# Exploring a minibinder's interface with a bacterial hydrolase

The target is an alpha/beta fold hydrolase from *Rhodococcus rhodochrous*.

Target sequence: IKPETVHRETFRYGWRATEQQLLSYIEQCVREAETDWLNAGSRPELVRAVMRRTFLRCSDTLYERRPSLDEIAVVSAPDSHAAIYPSVDLYTHLRCPITFVLPDRGFYAQRRDEVQTLVDAAANRELVEISANHNVPMTHPAELAAIVDDVVRRHS

Starting binder: SDDNKVFLVVVLMPDGSSLVFIIVKRKGKYYLLPFFVPPDEESRKRFREILRKIEKALEDDDEDDDDFFSFFSSFGSFFSLS

All structures and effects described here come from computation, not from experiment.

## 1. Binder positions 32 and 41

Binder Leu32 grazes target Val50, Arg53 and Val148, while binder Glu41 has no lasting contact. Does changing Leu32 to Pro and Glu41 to Asp enhance, reduce or preserve affinity?

Predicted affinity is preserved, so the starting binder remains the parent sequence, the best design so far. The binder shifts, and Pro32 meets target Leu38, perhaps trading one modest contact for another. Asp41 finds no partner.

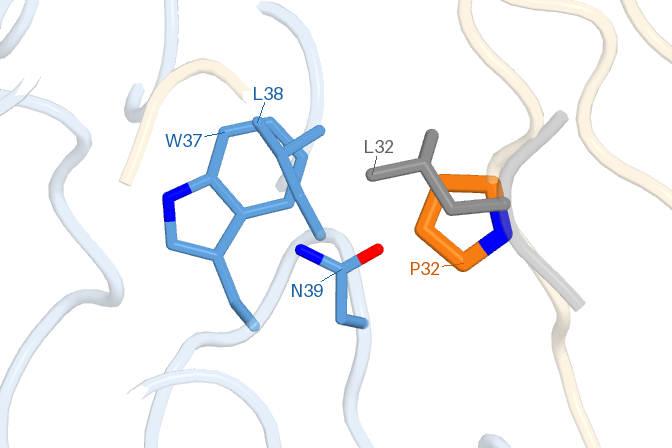
Leu32 to Pro near target Trp37, Leu38 and Asn39, with the old side chain gray, the new one orange and target residues blue. Throughout, dashed lines are the polar contacts of just the one model drawn; the text counts only contacts that most of the models share.

## 2. Binder positions 6, 12 and 75

Val6 rests on target Cys96, Leu12 lies among target Phe100, Tyr108 and Val115, and Phe75 brushes target Arg53 and Leu56. Which binds more strongly, the parent sequence or a variant with Val6 to Ala, Leu12 to Phe and Phe75 to Leu?

The parent sequence is predicted to be stronger. The variant cannot be placed reliably on the target, so contacts cannot identify the responsible substitution.

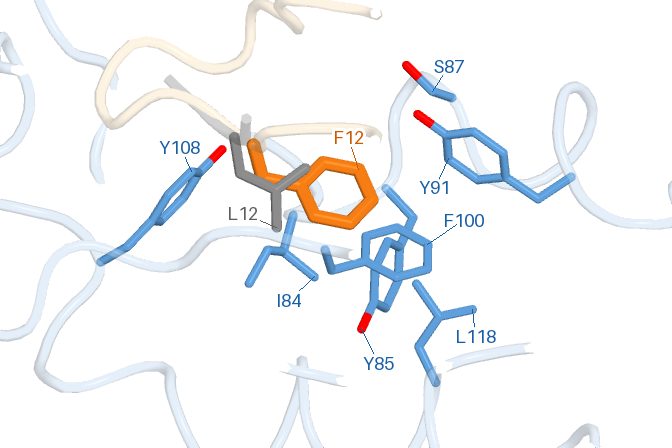
Leu12 to Phe, overlaid on the parent's pose near target Tyr91, Phe100 and Tyr108.

## 3. Binder position 73

Ser73, in the second helix, only just reaches target Arg53. Does Ser73 to Tyr improve binding?

No, predicted binding is on a par, and the substitution is dropped. Tyr73 lies against target Ala49 and Arg53, with a backbone hydrogen bond to the latter. Binder Val11 loses target Pro137, which may offset these gains.

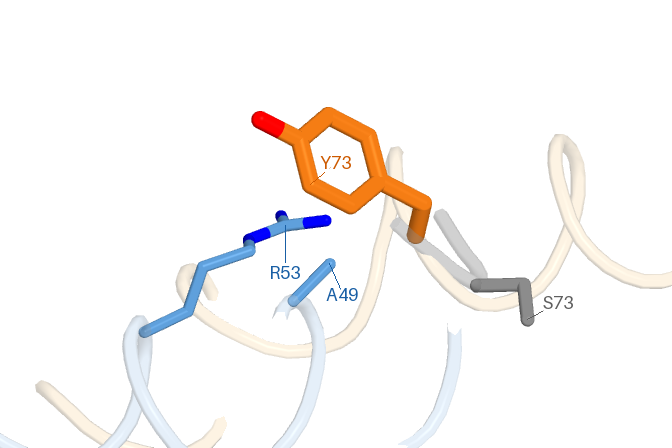
Ser73 to Tyr beside target Ala49 and Arg53.

## 4. Binder positions 7, 8 and 73

In the first strand, Phe7 contacts target Pro97, Val151 and His155. Leu8 touches target Tyr91 and Ile98 and pairs its backbone with target Pro97 and Thr99. Suppose we change Phe7 to Arg, Leu8 to Arg and, near target Arg53, Ser73 to Gln. Would the binder be poorer?

Yes, it is predicted to be far poorer, with no dependable binding position. Placing two charges against a largely nonpolar surface is a likely cause, though no substitution is tested alone.

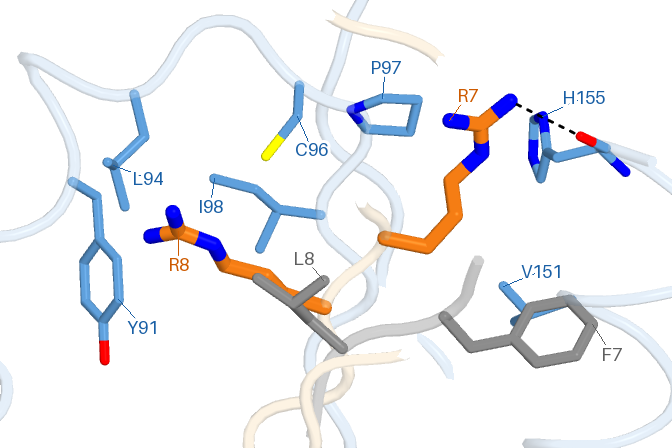
Phe7 to Arg and Leu8 to Arg near target Tyr91, Pro97, Ile98 and Val151.

## 5. Binder position 32

Leu32, in the third strand, still only skims target Val50, Arg53 and Val148. How would you categorise the effect of Leu32 to Arg on affinity?

It is predicted to enhance affinity and enters the parent sequence. Arg32 lies against target Trp37 and Val148 and forms a salt bridge with target Asp149. The binder also shifts, bringing its Phe21 onto target Leu38 and Val148, so the gain may reflect repacking as much as charge pairing.

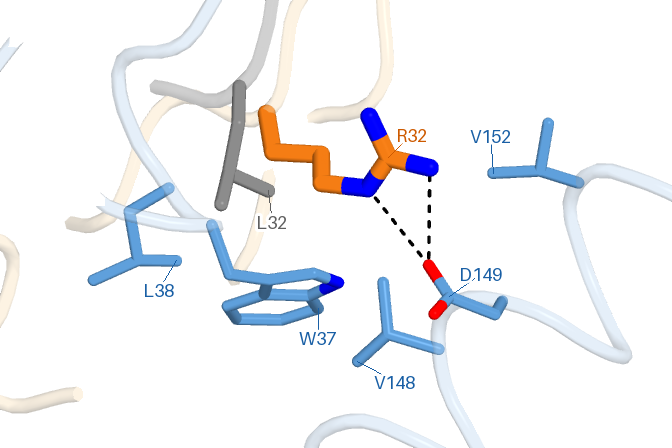
Leu32 to Arg near target Trp37, Val148 and Asp149.

## 6. Binder positions 18, 44 and 49

Ser18, in the second strand, hydrogen-bonds to target Tyr91. In the first helix, Arg44 bonds to the backbone of target Pro86, and Glu49 has no partner. How does a variant with Ser18 to His, Arg44 to Tyr and Glu49 to Lys rank against the parent sequence?

The variant is predicted to be stronger, and all three substitutions carry forward. His18 hydrogen-bonds to target Tyr91 and Tyr108, Tyr44 rests on target Ser87 and Leu90, and Lys49 stays free. Binder Leu12 and Pro14 gain backbone bonds to target Val101 and Phe107. The two polar rings plausibly suit this mixed surface, but their contributions cannot be separated.

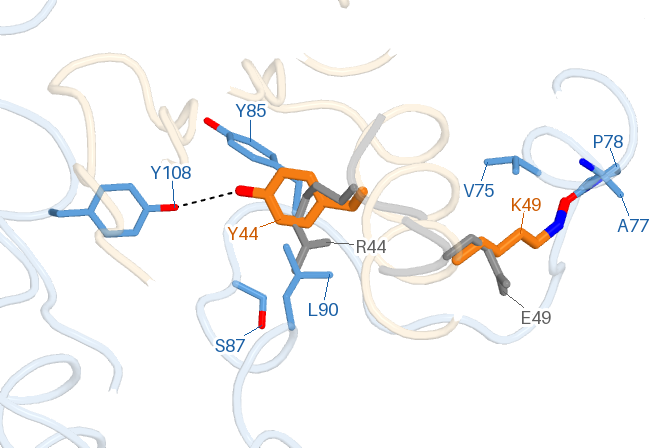
Arg44 to Tyr and Glu49 to Lys, with target Tyr85, Ser87 and Leu90.

## 7. Binder position 10

Val10 sits against target Tyr91 and Phe100, pairing its backbone with target Thr99 and Val101. Does Val10 to Leu improve binding?

No, predicted binding declines sharply. Leu10 keeps those contacts, but the binder moves: its Leu8 loses target Tyr91, and its Leu12 loses target Phe100. The longer side chain may push its neighbours out of place.

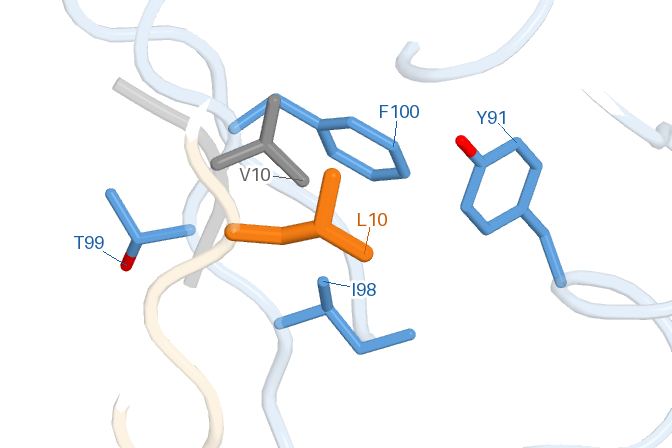
Val10 to Leu beside target Tyr91, Ile98, Thr99 and Phe100.

## 8. Binder position 21

Phe21, in the second strand, touches target Leu144. Would Phe21 to Leu make a poorer binder?

No, it is modelled as about equally good, and the parent sequence stands. In a shifted pose, Leu21 meets target Leu38 and Val148, suggesting that this nonpolar patch does not require a ring.

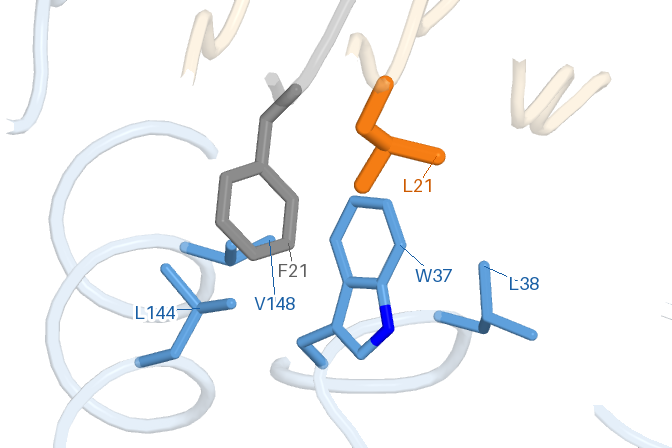
Phe21 to Leu near target Leu38, Leu144 and Val148.

## 9. Binder positions 15, 71 and 78

Asp15 and Phe71 lack stable contacts, while Phe78, in a loop, touches target Met51. Do Asp15 to Glu, Phe71 to Ile and Phe78 to Leu together raise, lower or preserve affinity?

They are predicted to preserve it and are not kept. Glu15 grazes target Phe107, while Ile71 and Leu78 hold no contacts. The lost contact with target Met51 seems dispensable.

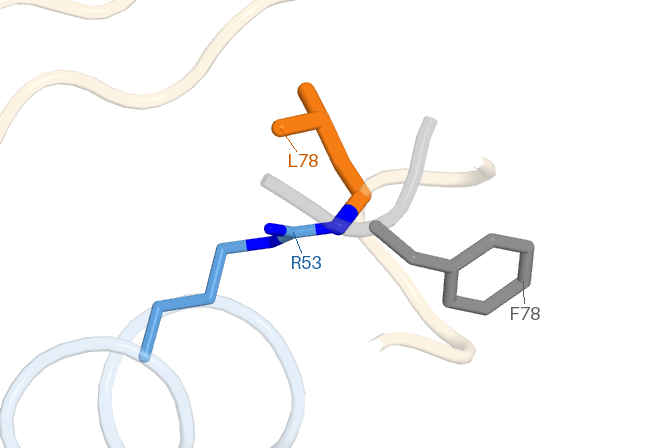
Phe78 to Leu, with target Arg53.

## 10. Binder positions 32, 41 and 45

Arg32 pairs with target Asp149, Glu41 now touches target Ile84, and Lys45 is unengaged. Which binds more strongly, the parent sequence or a variant with Arg32 to Pro, Glu41 to Asp and Lys45 to Arg?

Neither; they are predicted to be equivalent, so the parent stays. Pro32 brushes target Leu38, Asp41 meets target Ala83, and Arg45 remains free. The salt bridge therefore appears inessential in this setting.

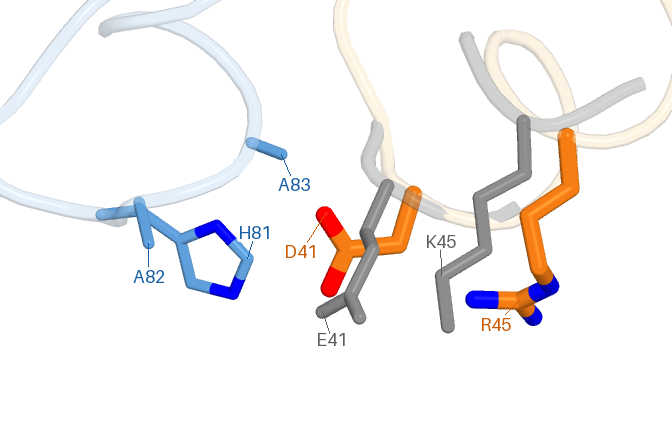
Lys45 to Arg and Glu41 to Asp, with target His81, Ala82 and Ala83.

## 11. Binder positions 5, 6 and 12

Lys5 skims target His155, Val6 touches target Cys96, and Leu12 nestles among target Val88, Phe100, Tyr108 and Val115. Does binding improve with Lys5 to Ala, Val6 to Asn and Leu12 to Gln?

No, predicted binding falls steeply, and no trustworthy pose emerges. Polar amides probably fit these nonpolar sites badly, although no single substitution can be blamed.

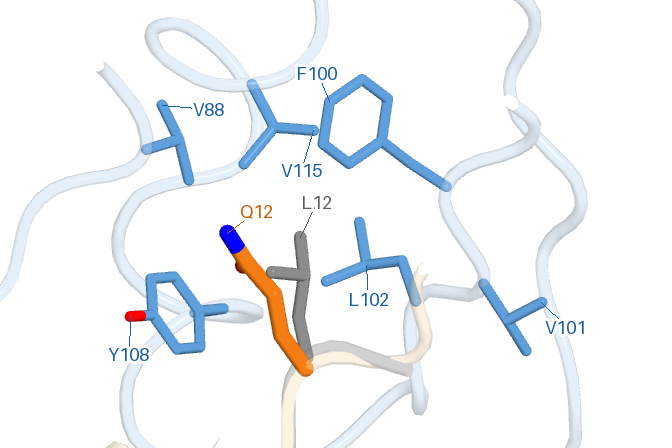
Leu12 to Gln, overlaid on the parent's pose near target Val88, Phe100, Tyr108 and Val115.

## 12. Binder positions 12 and 39

Leu12 occupies that same target pocket, while Pro39, in a loop, has no steady partner. Suppose we change Leu12 to Tyr and Pro39 to Ala. Would the binder be poorer?

Yes, much poorer in the prediction. Tyr12 reaches target Pro86 and Leu102 but leaves Val88, and the binder shifts. The larger, hydroxyl-bearing ring may strain the fit, though losing the rigid proline could also matter.

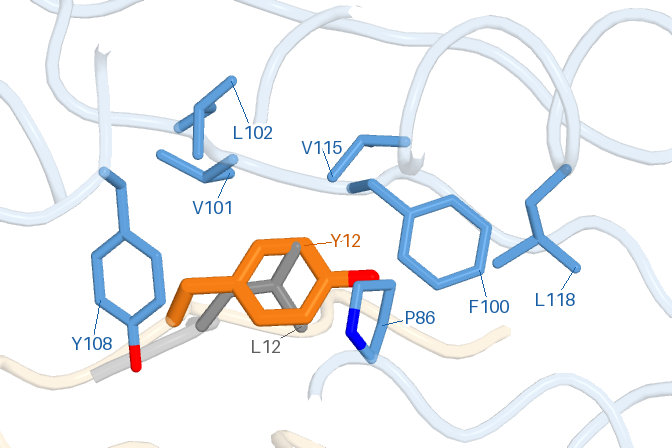
Leu12 to Tyr among target Pro86, Phe100, Leu102 and Tyr108.

## 13. Binder position 12

Besides filling its pocket, Leu12 pairs its backbone with target Val101. Is Leu12 to Val affinity-enhancing, affinity-reducing or neutral?

It greatly reduces predicted affinity. Val12 makes only glancing contact with target Phe100, Val101, Pro103 and Tyr108, and nearby hydrogen bonds to target Phe107 and Tyr108 disappear. Valine is probably too short to anchor this end of the strand.

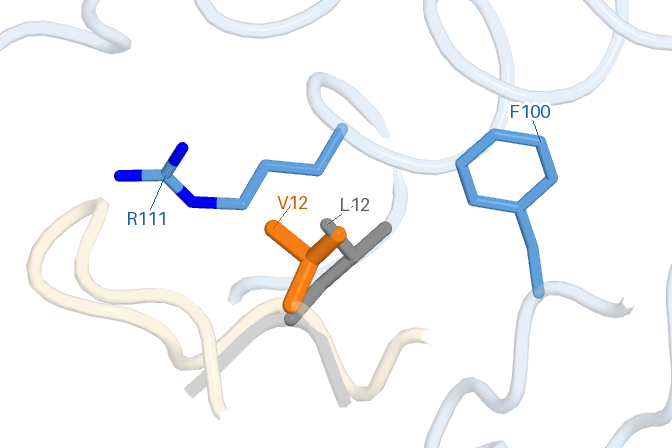
Leu12 to Val, with target Phe100 and Arg111.

## 14. Binder positions 10 and 30

Val10 contacts target Tyr91 and Phe100, and Tyr30 rests on target Val152. How does a variant with Val10 to Ala and Tyr30 to His rank against the parent sequence?

Their predicted binding is similar, and the parent stays. Both new residues keep the old partners, including the backbone bonds at position 10, which may explain the tolerance.

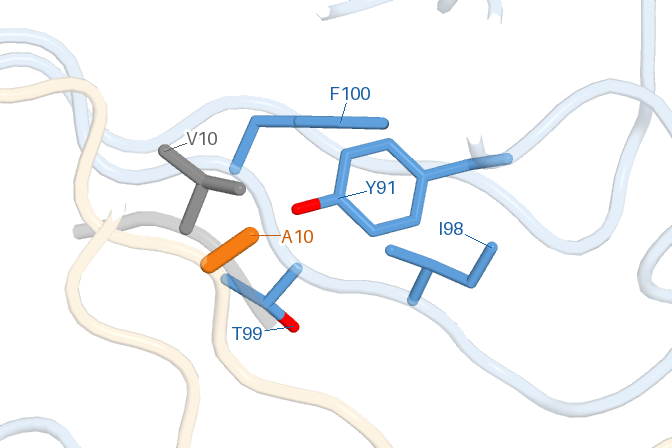
Val10 to Ala beside target Tyr91 and Phe100.

## 15. Binder positions 36 and 71

Neither Phe36 nor Phe71 consistently touches the target. Do Phe36 to Glu and Phe71 to Leu improve binding?

No, computed binding is level, and neither is kept. Glu36 forms a salt bridge with target Arg65, while Leu71 stays unengaged. The cost of drawing charges out of water may cancel their attraction.

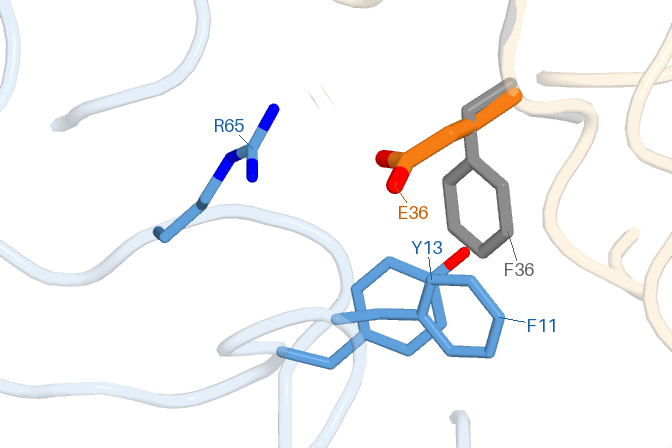
Phe36 to Glu near target Phe11, Tyr13 and Arg65.

## 16. Binder positions 6 and 48

Val6 touches target Cys96, and Arg48, in the first helix, lies against target Leu90. Would Val6 to Leu and Arg48 to Leu make a poorer binder?

No, a better one is predicted, and it becomes the parent sequence. Leu6 retains target Cys96, and Leu48 meets target Leu94. As the pose shifts, binder Phe7 gains target Val152 and binder Leu8 gains target Cys96. Better hydrophobic matching is a likely reason, though either substitution could be responsible.

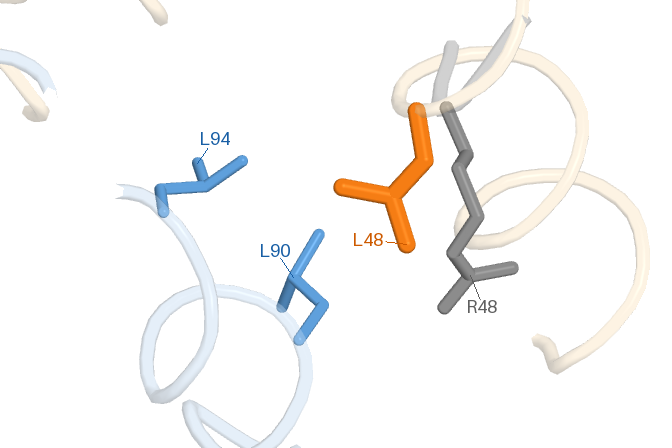
Arg48 to Leu beside target Leu90 and Leu94.

## 17. Binder position 10

Val10 still sits against target Tyr91 and Phe100. In this parent sequence, does Val10 to Ala alone enhance, reduce or preserve affinity?

It reduces predicted affinity. Ala10 keeps the local contacts, but binder Pro39 and Tyr44 lose hydrogen bonds to target Tyr85. Alanine is tolerated in variant 14, so its cost seems to depend on the surrounding sequence.

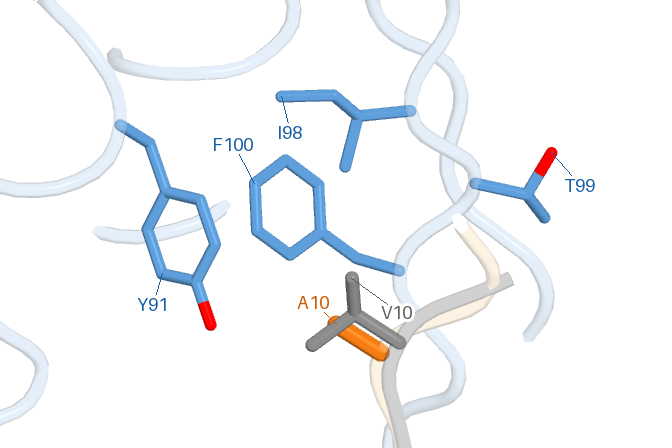
Val10 to Ala near target Tyr91, Ile98, Thr99 and Phe100.

## What the predictions favor

Variant 16 is the best overall, with far better predicted binding than the starting binder. It carries Val6 to Leu, Ser18 to His, Leu32 to Arg, Arg44 to Tyr, Arg48 to Leu and Glu49 to Lys.

Final binder: SDDNKLFLVVVLMPDGSHLVFIIVKRKGKYYRLPFFVPPDEESYKRFLKILRKIEKALEDDDEDDDDFFSFFSSFGSFFSLS

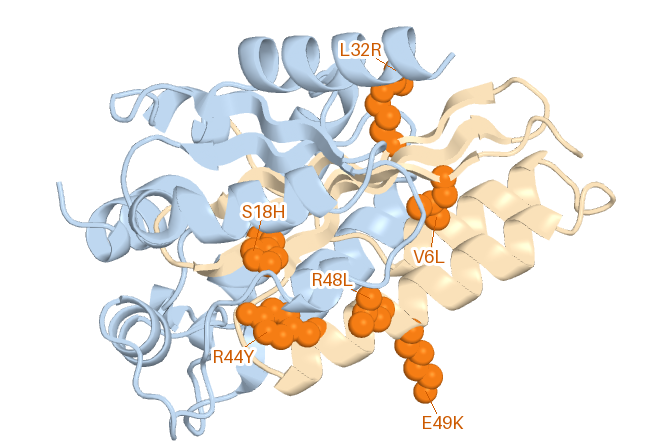
The final complex, with the target pale blue, the binder pale orange and the substituted side chains as orange spheres.

The predictions favor a binder strand that pairs its backbone with target Pro97, Thr99 and Val101 and carries nonpolar side chains at positions 6, 7, 8, 10 and 12. Size matters: valine is the most dependable residue tried at 10, and leucine at 12.

Around this strand, the favored binder has polar rings at 18 and 44, facing target Tyr91, Tyr108 and Ser87, and leucine at 48, facing target Leu94. Binder position 21 accepts phenylalanine or leucine. Arginine improves on leucine at 32, although its salt bridge appears optional.

The predictions disfavor variants that put charged or polar residues at the strand's nonpolar sites, enlarge position 10 or resize position 12. Extra contacts from binder positions 36 and 73 bring no clear predicted gain.